User: The target is the mannitol repressor of an unclassified Acinetobacter, possibly just one domain of it: MQDFDSYQEKMKLKHPKIFENASKVSNLFGESDRGATLIAAAILEYQLEEILFSFFRDIKSAKELLNGFNAPLGTFSSKIKISHALGLIEDDEYNQIEIFRKIRNQFAHEFNSLSFESKGVKERIINLSKPIDKTYGMRECFDSWFLTLNSSLLFRAEIIRKEKRKTRIFTNKPIRCNIVELKDKPIKK

The starting binder is a nanobody: QVQLQESGGGLVQPGGSLRLSCAASGSSISNLHIGWYRQAPGKQREQVATIYFNGNTRYADSVKGRFTISRDNAKNTVYLQMNSLKPEDTAVYYCNAREYVGFMLFPESWGQGTQVTVSS

A model of the two together, with the target as the first chain:
């Protein structure tokens, strides 16, 4: 008990974003199927936003793409597509996040008593990669795959930031007519 | 490694009650998701009730209102109170635990199971 509390405080100081993620994830446990879906989708969108910020230059135009009313990349769907197109998430991760988004959209458009055992939603959960362990219900499968996906993305922004990409400088400039012109060597090969 | 020991199974008449216990060792139950599962002969094992490390609970539809999962942190034990028992509740009941530390999940641990028989 005491050792666990001390460990959590140490993890909080050393890895604040990881602990913040774990705190948000804890709200999923025991929620309704609708509540769990909304929480999972929100966490995944936040993770993608962090990944995209780590990839983009730290400039105003990058912020304007991702945040605000009518931001071009302000939706969950747009963040998924751009993250995949840029190679920031793998094909399997893309497919899984898309399934979570589609489940979220089903709950958003249904006033009926919808659950993870409902036919349409159940089929989407089965389509999350890897065979379903029949010991578990659809809710447990959903929770397990969400946790797996969340953990695979948890350090992605740091990995991408460590690449330290630089702004390209395009050097294809017109040849000047004056003495400043470069000595041009013929391109051999 | 979490170790689990079930107890409290037995024979009971329809409408009766039983309380199952799942004693955990190797980790505090405040760090565990603990679930009760059951398997009737010739059927798939199915989820019955779960208590999460945060104290929240979930139940299978077939047992809602009749079964209650609870825990006693001082005894490091999870209970399943089963009321209004039906012949359909006849099964081997297993407890299952998965340790959750921050975002980390450890491999599942299973108990040996305890038989519950509801017969008229």

With each chain numbered sequentially, how does it sit?

Expert: All structures and outcomes here are computational predictions, not assay results. The binder's His33, Tyr52, Phe53 and Tyr100 gather around Phe29 in a target loop, while its Arg58 forms a salt bridge with target Asp33. In CDR3, Phe103 and Leu105 rest on hydrophobic helix residues, including the target's Ile18, Leu147 and Leu154. The framework leans on the target loop from Lys134 to Tyr136. This design is the first baseline.

User: Does mutating histidine 33 to asparagine and tyrosine 100 to leucine make it bind less well than the baseline?

Expert: Yes, it is predicted to bind less well. Both rings, in CDR1 and CDR3, lie against target Phe29, and the mutant has no reliable pose. Smaller side chains may cover that phenylalanine poorly, though either mutation could be responsible.

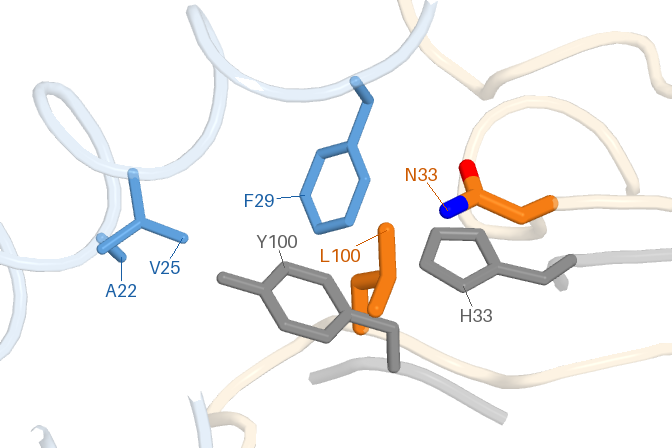
Histidine 33 to asparagine and tyrosine 100 to leucine near target Ala22, Val25 and Phe29, with old side chains gray, new ones orange and target residues blue. Each close-up shows one of several predicted models, with close polar atoms joined by dashes; the text counts only contacts that most of the models share.

User: Is tyrosine 52 to aspartate expected to keep, gain or lose binding?

Expert: It is likely to lose binding. This CDR2 tyrosine covers target Phe29 and Gly30, and with aspartate the binder finds no convincing placement. A short, charged group is probably a poor partner for that nonpolar surface.

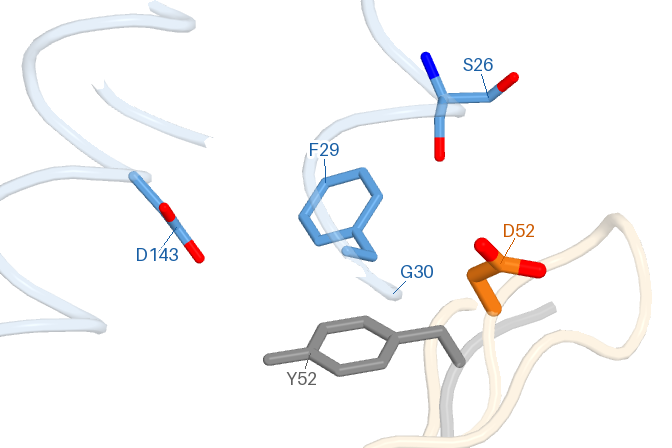
Tyrosine 52 to aspartate, with target Ser26, Phe29, Gly30 and Asp143.

User: Evaluate glutamate 99 to arginine with phenylalanine 106 to threonine.

Expert: This CDR3 mutant probably outperforms the baseline, and replaces it. Neither original residue has a steady contact. Arg99 now reaches target Phe4, while Thr106 stays unengaged. The binder's Asn54 and Tyr100 also gain hydrogen bonds to the target backbone at Phe29 and Ala22, respectively. Removing a negative charge near target Asp5 may help, but the mutations' effects are not separated.

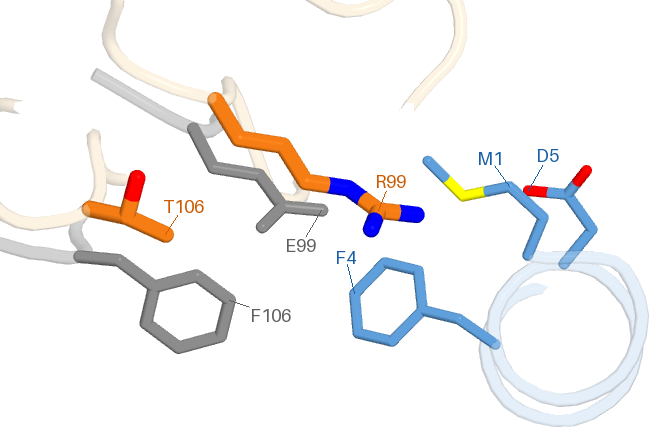
Glutamate 99 to arginine and phenylalanine 106 to threonine, with target Met1, Phe4 and Asp5.

User: With glycine 102 to phenylalanine and phenylalanine 103 to valine, does it bind more tightly?

Expert: Yes, the prediction is tighter binding, so both carry forward. In CDR3, Gly102 only grazes the target, whereas Phe102 settles against its Tyr7, Met11 and Phe19. Val103 gives up the old ring's contact with target Ile18, keeps Leu154 and adds Asn21, Ala22 and Ser151. Together, they seem to match large and small side chains better to this largely hydrophobic patch.

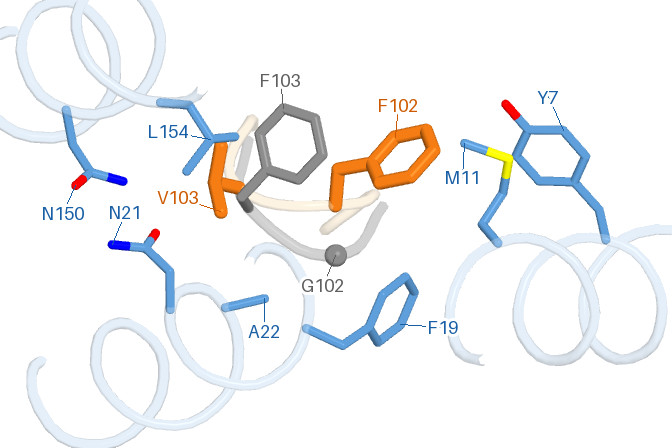
Glycine 102 to phenylalanine and phenylalanine 103 to valine, with target residues including Tyr7, Met11, Phe19 and Leu154.

User: I'm worried leucine 32 to phenylalanine might wreck binding. Should I be?

Expert: Yes, binding is predicted to worsen. Neither side chain at this CDR1 position holds a target contact. Elsewhere, binder Phe102 gains target Leu154 and binder Val103 loses target Ser151. The larger ring may disturb the loops indirectly, but the contacts give no clear explanation.

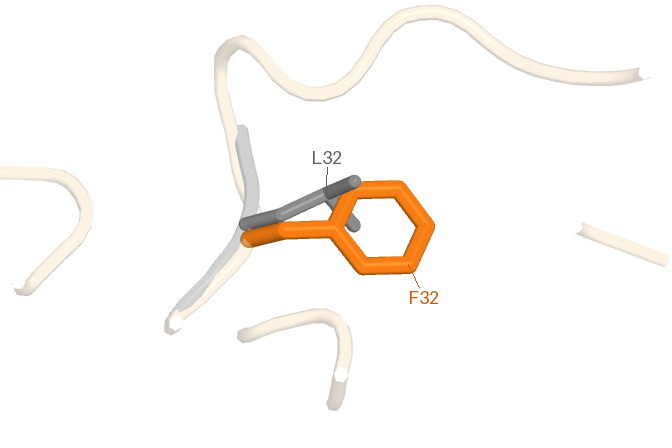
Leucine 32 to phenylalanine, with no target residue close enough to draw.

User: Imagine the baseline with phenylalanine 53 to methionine and tyrosine 100 to valine. How would affinity compare?

Expert: Predicted affinity is lower. Met53 in CDR2 keeps target Phe29 but loses Ser26. Val100 gives up the tyrosine's hydrogen bond to target Ala22 and its packing against Val25 and Phe29, merely brushing Gln8. Valine looks too short to fill that space, although both mutations may contribute.

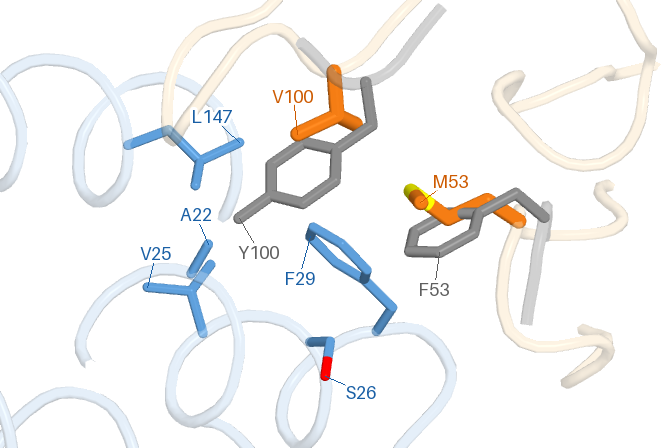
Phenylalanine 53 to methionine and tyrosine 100 to valine, with target Ala22, Val25, Ser26, Phe29 and Leu147.

User: Does the tyrosine 52 to phenylalanine mutant bind less well?

Expert: Yes, less well in the prediction. The ring still covers target Phe29 and Gly30, but binder Arg58 loses its contact with Gly30 and its hydrogen bond to the target's Glu31 backbone. Only a hydroxyl is removed, so that group may help position the neighboring arginine.

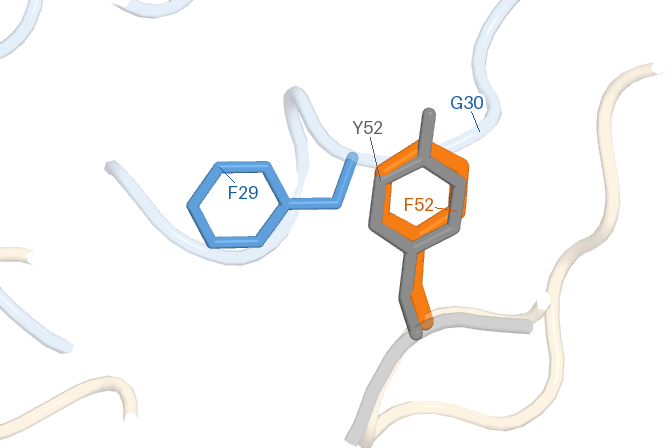
Tyrosine 52 to phenylalanine, with target Phe29 and Gly30.

User: Should asparagine 54 to histidine with valine 101 to phenylalanine keep, gain or lose binding?

Expert: It is expected to lose binding. His54 in CDR2 keeps the backbone hydrogen bond to target Ser26 and adds one to Phe29. In CDR3, Phe101 reaches target Phe4 and Tyr7, where valine has no steady partner. Meanwhile, binder Tyr37 and Val103 lose target Thr135 and Ser151, respectively. The contacts don't readily explain the decline, and more of them need not mean a better fit.

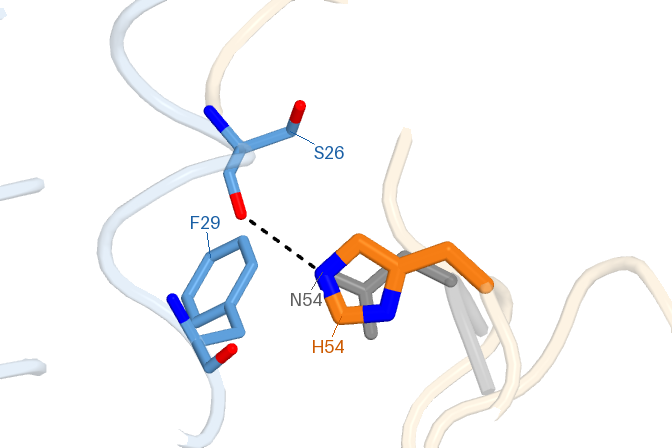
Asparagine 54 to histidine, with target Ser26 and Phe29.

User: How does asparagine 54 to histidine with arginine 99 to tyrosine compare with the baseline?

Expert: It probably underperforms by a wide margin. The baseline's Asn54 bonds to the target's Ser26 backbone and its Arg99 touches target Phe4, but this mutant has no dependable pose. Both mutants containing His54 fare worse, which casts suspicion on it without isolating it.

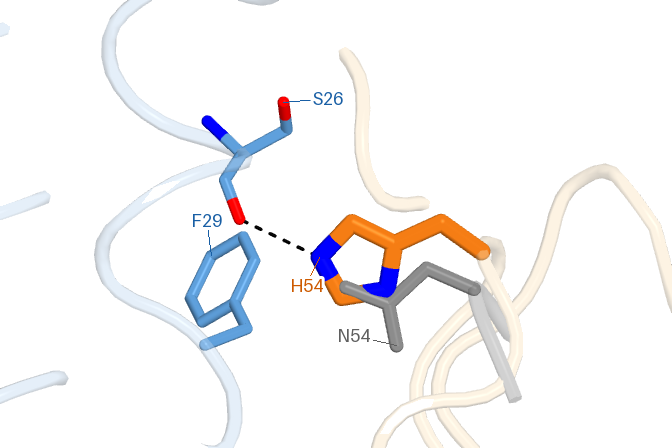
Asparagine 54 to histidine, with target Ser26 and Phe29.

User: Does arginine 99 to alanine bind more tightly?

Expert: No, it is modelled to bind about as tightly, and Arg99 stays. Alanine loses the contact with target Phe4 at no evident cost. The earlier gain may therefore owe more to removing the binder's glutamate, or to its Thr106, than to arginine itself.

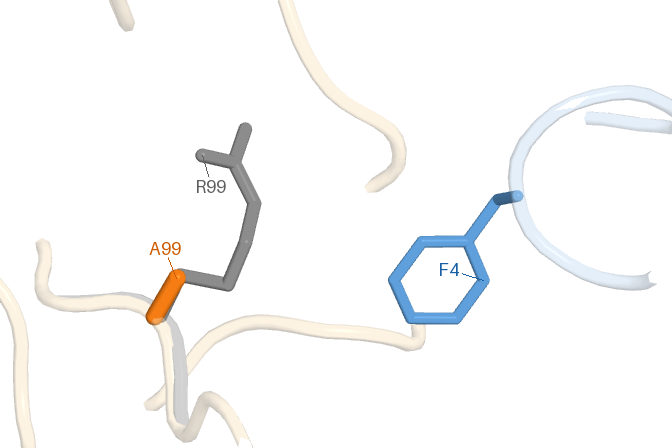
Arginine 99 to alanine, with target Phe4.

User: Should I worry about arginine 58 to lysine with valine 103 to isoleucine?

Expert: Yes, binding is predicted to worsen sharply, with no trustworthy pose. Arg58 in CDR2 touches target Gly30, bonds to the Glu31 backbone and pairs with Asp33. Lysine keeps the charge but lacks the broad guanidinium group that can serve several partners. Isoleucine might also crowd Val103's place between target Ala22 and Leu154. Either could account for the loss.

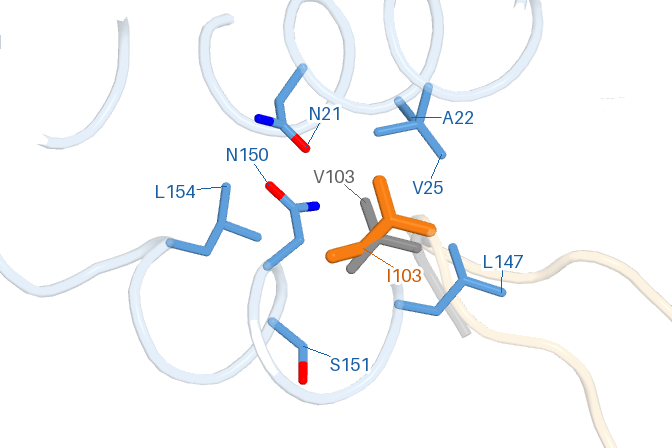
Arginine 58 to lysine's companion mutation, valine 103 to isoleucine, with target residues including Asn21, Ala22, Ser151 and Leu154.

User: Suppose the only difference is phenylalanine 53 to leucine. How would affinity compare?

Expert: Predicted affinity is roughly unchanged, and the baseline keeps Phe53. Leucine loses target Ser26 but still meets Phe29, so a ring seems optional here. Methionine shows the same contact pattern, hinting that Val100 is the costlier half of that earlier pair.

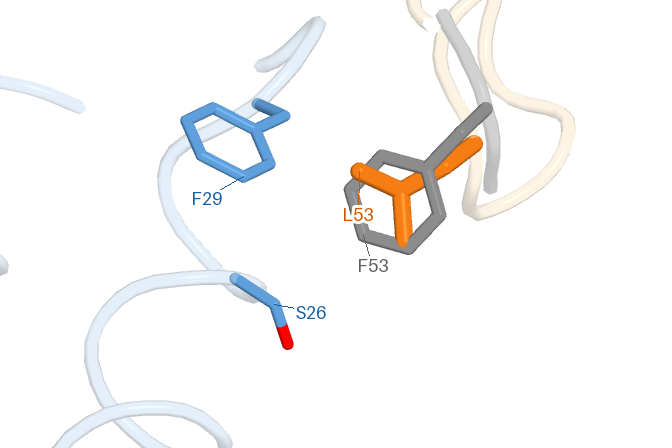
Phenylalanine 53 to leucine, with target Ser26 and Phe29.

User: Does histidine 33 to tyrosine with arginine 58 to tyrosine bind less well?

Expert: Yes, far less well by prediction. No credible pose remains to show new contacts. Tyr58 cannot reproduce the salt bridge to target Asp33, and Tyr33 may be too bulky for histidine's place against target Phe29. Their shares of the loss are unknown.

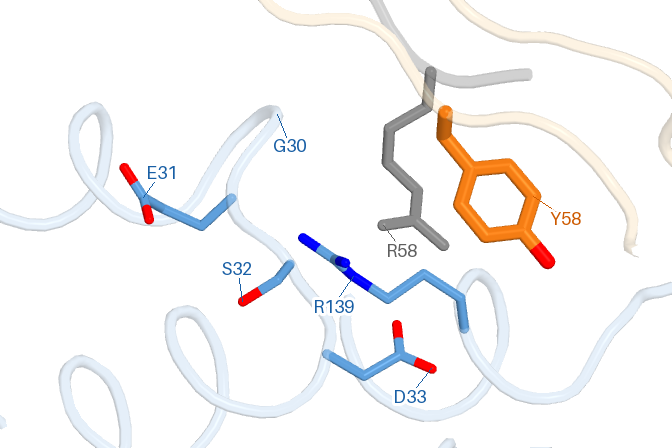
Arginine 58 to tyrosine, with target Gly30, Glu31, Ser32, Asp33 and Arg139.

User: Would valine 103 to tyrosine with methionine 104 to glutamine keep, gain or lose binding?

Expert: It is likely to lose binding. Tyr103 bonds to the target backbone at Ile18 and Phe19 but gives up valine's contacts with Asn21 and Ser151. Gln104 touches target Ser151, as methionine does, and adds a hydrogen bond to it. Those bonds may not repay the cost of taking polar groups out of water into a mostly hydrophobic site.

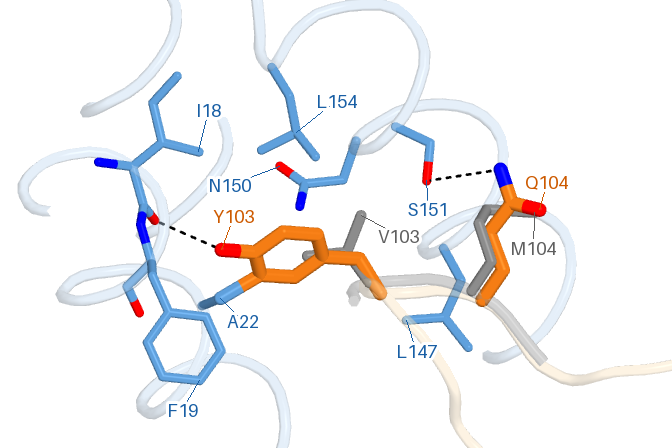
Valine 103 to tyrosine and methionine 104 to glutamine, with target residues including Ile18, Phe19, Ser151 and Leu154.

User: Assess asparagine 31 to arginine with tyrosine 100 to phenylalanine.

Expert: This mutant probably outperforms the baseline, and takes its place. In CDR1, Asn31 only skims target Phe4, whereas Arg31 forms a salt bridge with target Asp5, as binder Arg99 now does too. Phe100 loses the hydrogen bond to target Ala22 but packs against it, Val25 and Phe29. Charge pairing and nonpolar packing could both contribute.

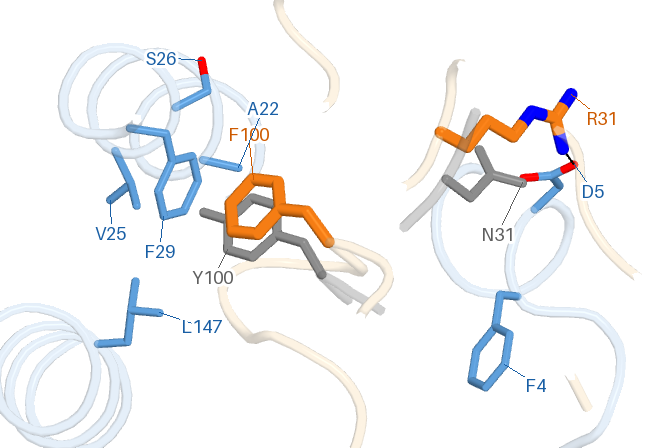
Asparagine 31 to arginine and tyrosine 100 to phenylalanine, with target residues including Asp5, Ala22, Val25 and Phe29.

User: Does tyrosine 52 to isoleucine tighten binding?

Expert: No, predicted binding is much weaker. Tyrosine lies over target Phe29 and Gly30, while the isoleucine mutant has no reliable placement. Alongside aspartate and phenylalanine, this suggests the site needs both the flat ring and its hydroxyl.

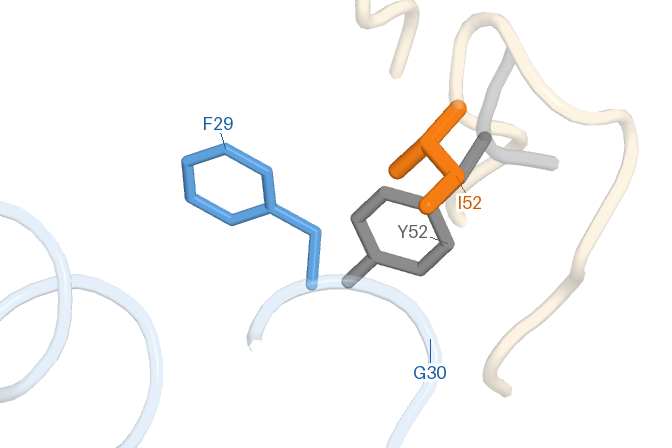
Tyrosine 52 to isoleucine, with target Phe29 and Gly30.

User: I'm worried glutamate 108 to proline might wreck binding. Should I be?

Expert: No, it is predicted to enhance binding, and becomes the baseline. Glu108 in CDR3 hydrogen-bonds to and rests against target Tyr136. Proline hardly touches that tyrosine, but the binder's framework Tyr37 now packs against it. Proline may stiffen the loop or make room for the framework.

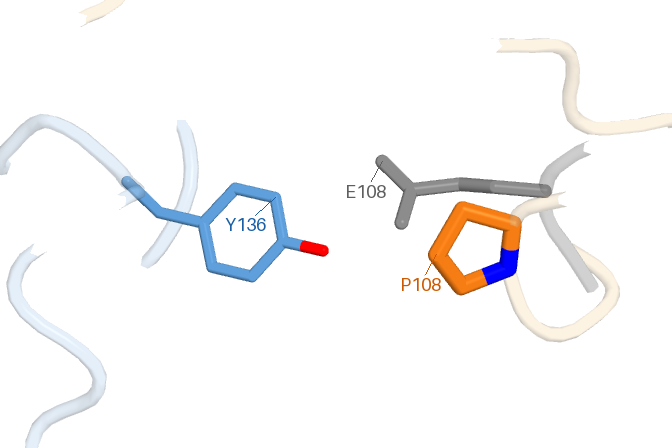
Glutamate 108 to proline, with target Tyr136.

User: Which design is best overall, and what does this target want?

Expert: That proline mutant, predicted with a confident interface to bind far better than the start: QVQLQESGGGLVQPGGSLRLSCAASGSSISRLHIGWYRQAPGKQREQVATIYFNGNTRYADSVKGRFTISRDNAKNTVYLQMNSLKPEDTAVYYCNARRFVFVMLTPPSWGQGTQVTVSS

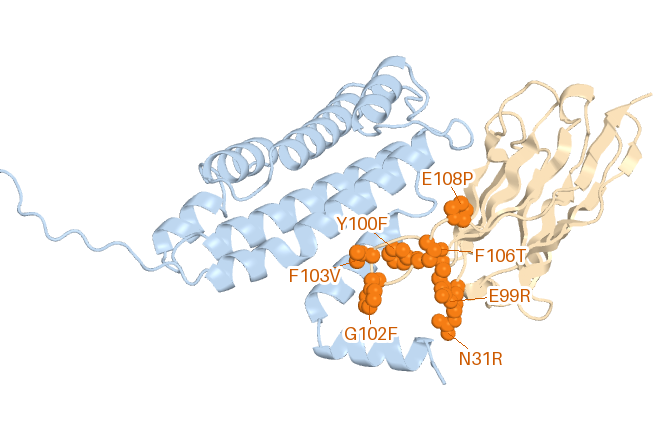
The final complex, target pale blue and binder pale orange, with side chains that differ from the start as orange spheres.

It carries Arg31, Arg99, Phe100, Phe102, Val103, Thr106 and Pro108.

Around target Phe29, the predictions favor the binder's Tyr52 with its hydroxyl, a ring at 100, and phenylalanine or leucine at 53. They support retaining His33 and Asn54, though those are only changed in pairs. Binder arginines at 58 and 31 suit target Asp33 and Asp5, while position 99 tolerates alanine.

On the target helices, they favor a large hydrophobe at binder 102 against Tyr7, Met11 and Phe19, a compact valine at 103, and nonpolar Met104 and Leu105 against Leu147. Proline is preferred to glutamate at binder 108, with the framework lying along target Thr135 and Tyr136.

The predictions argue against replacing the binder's Tyr52 or enlarging its Leu32. Less certainly, they discourage replacing Arg58, shrinking the side chain at 100, or putting polar groups at 103 and 104.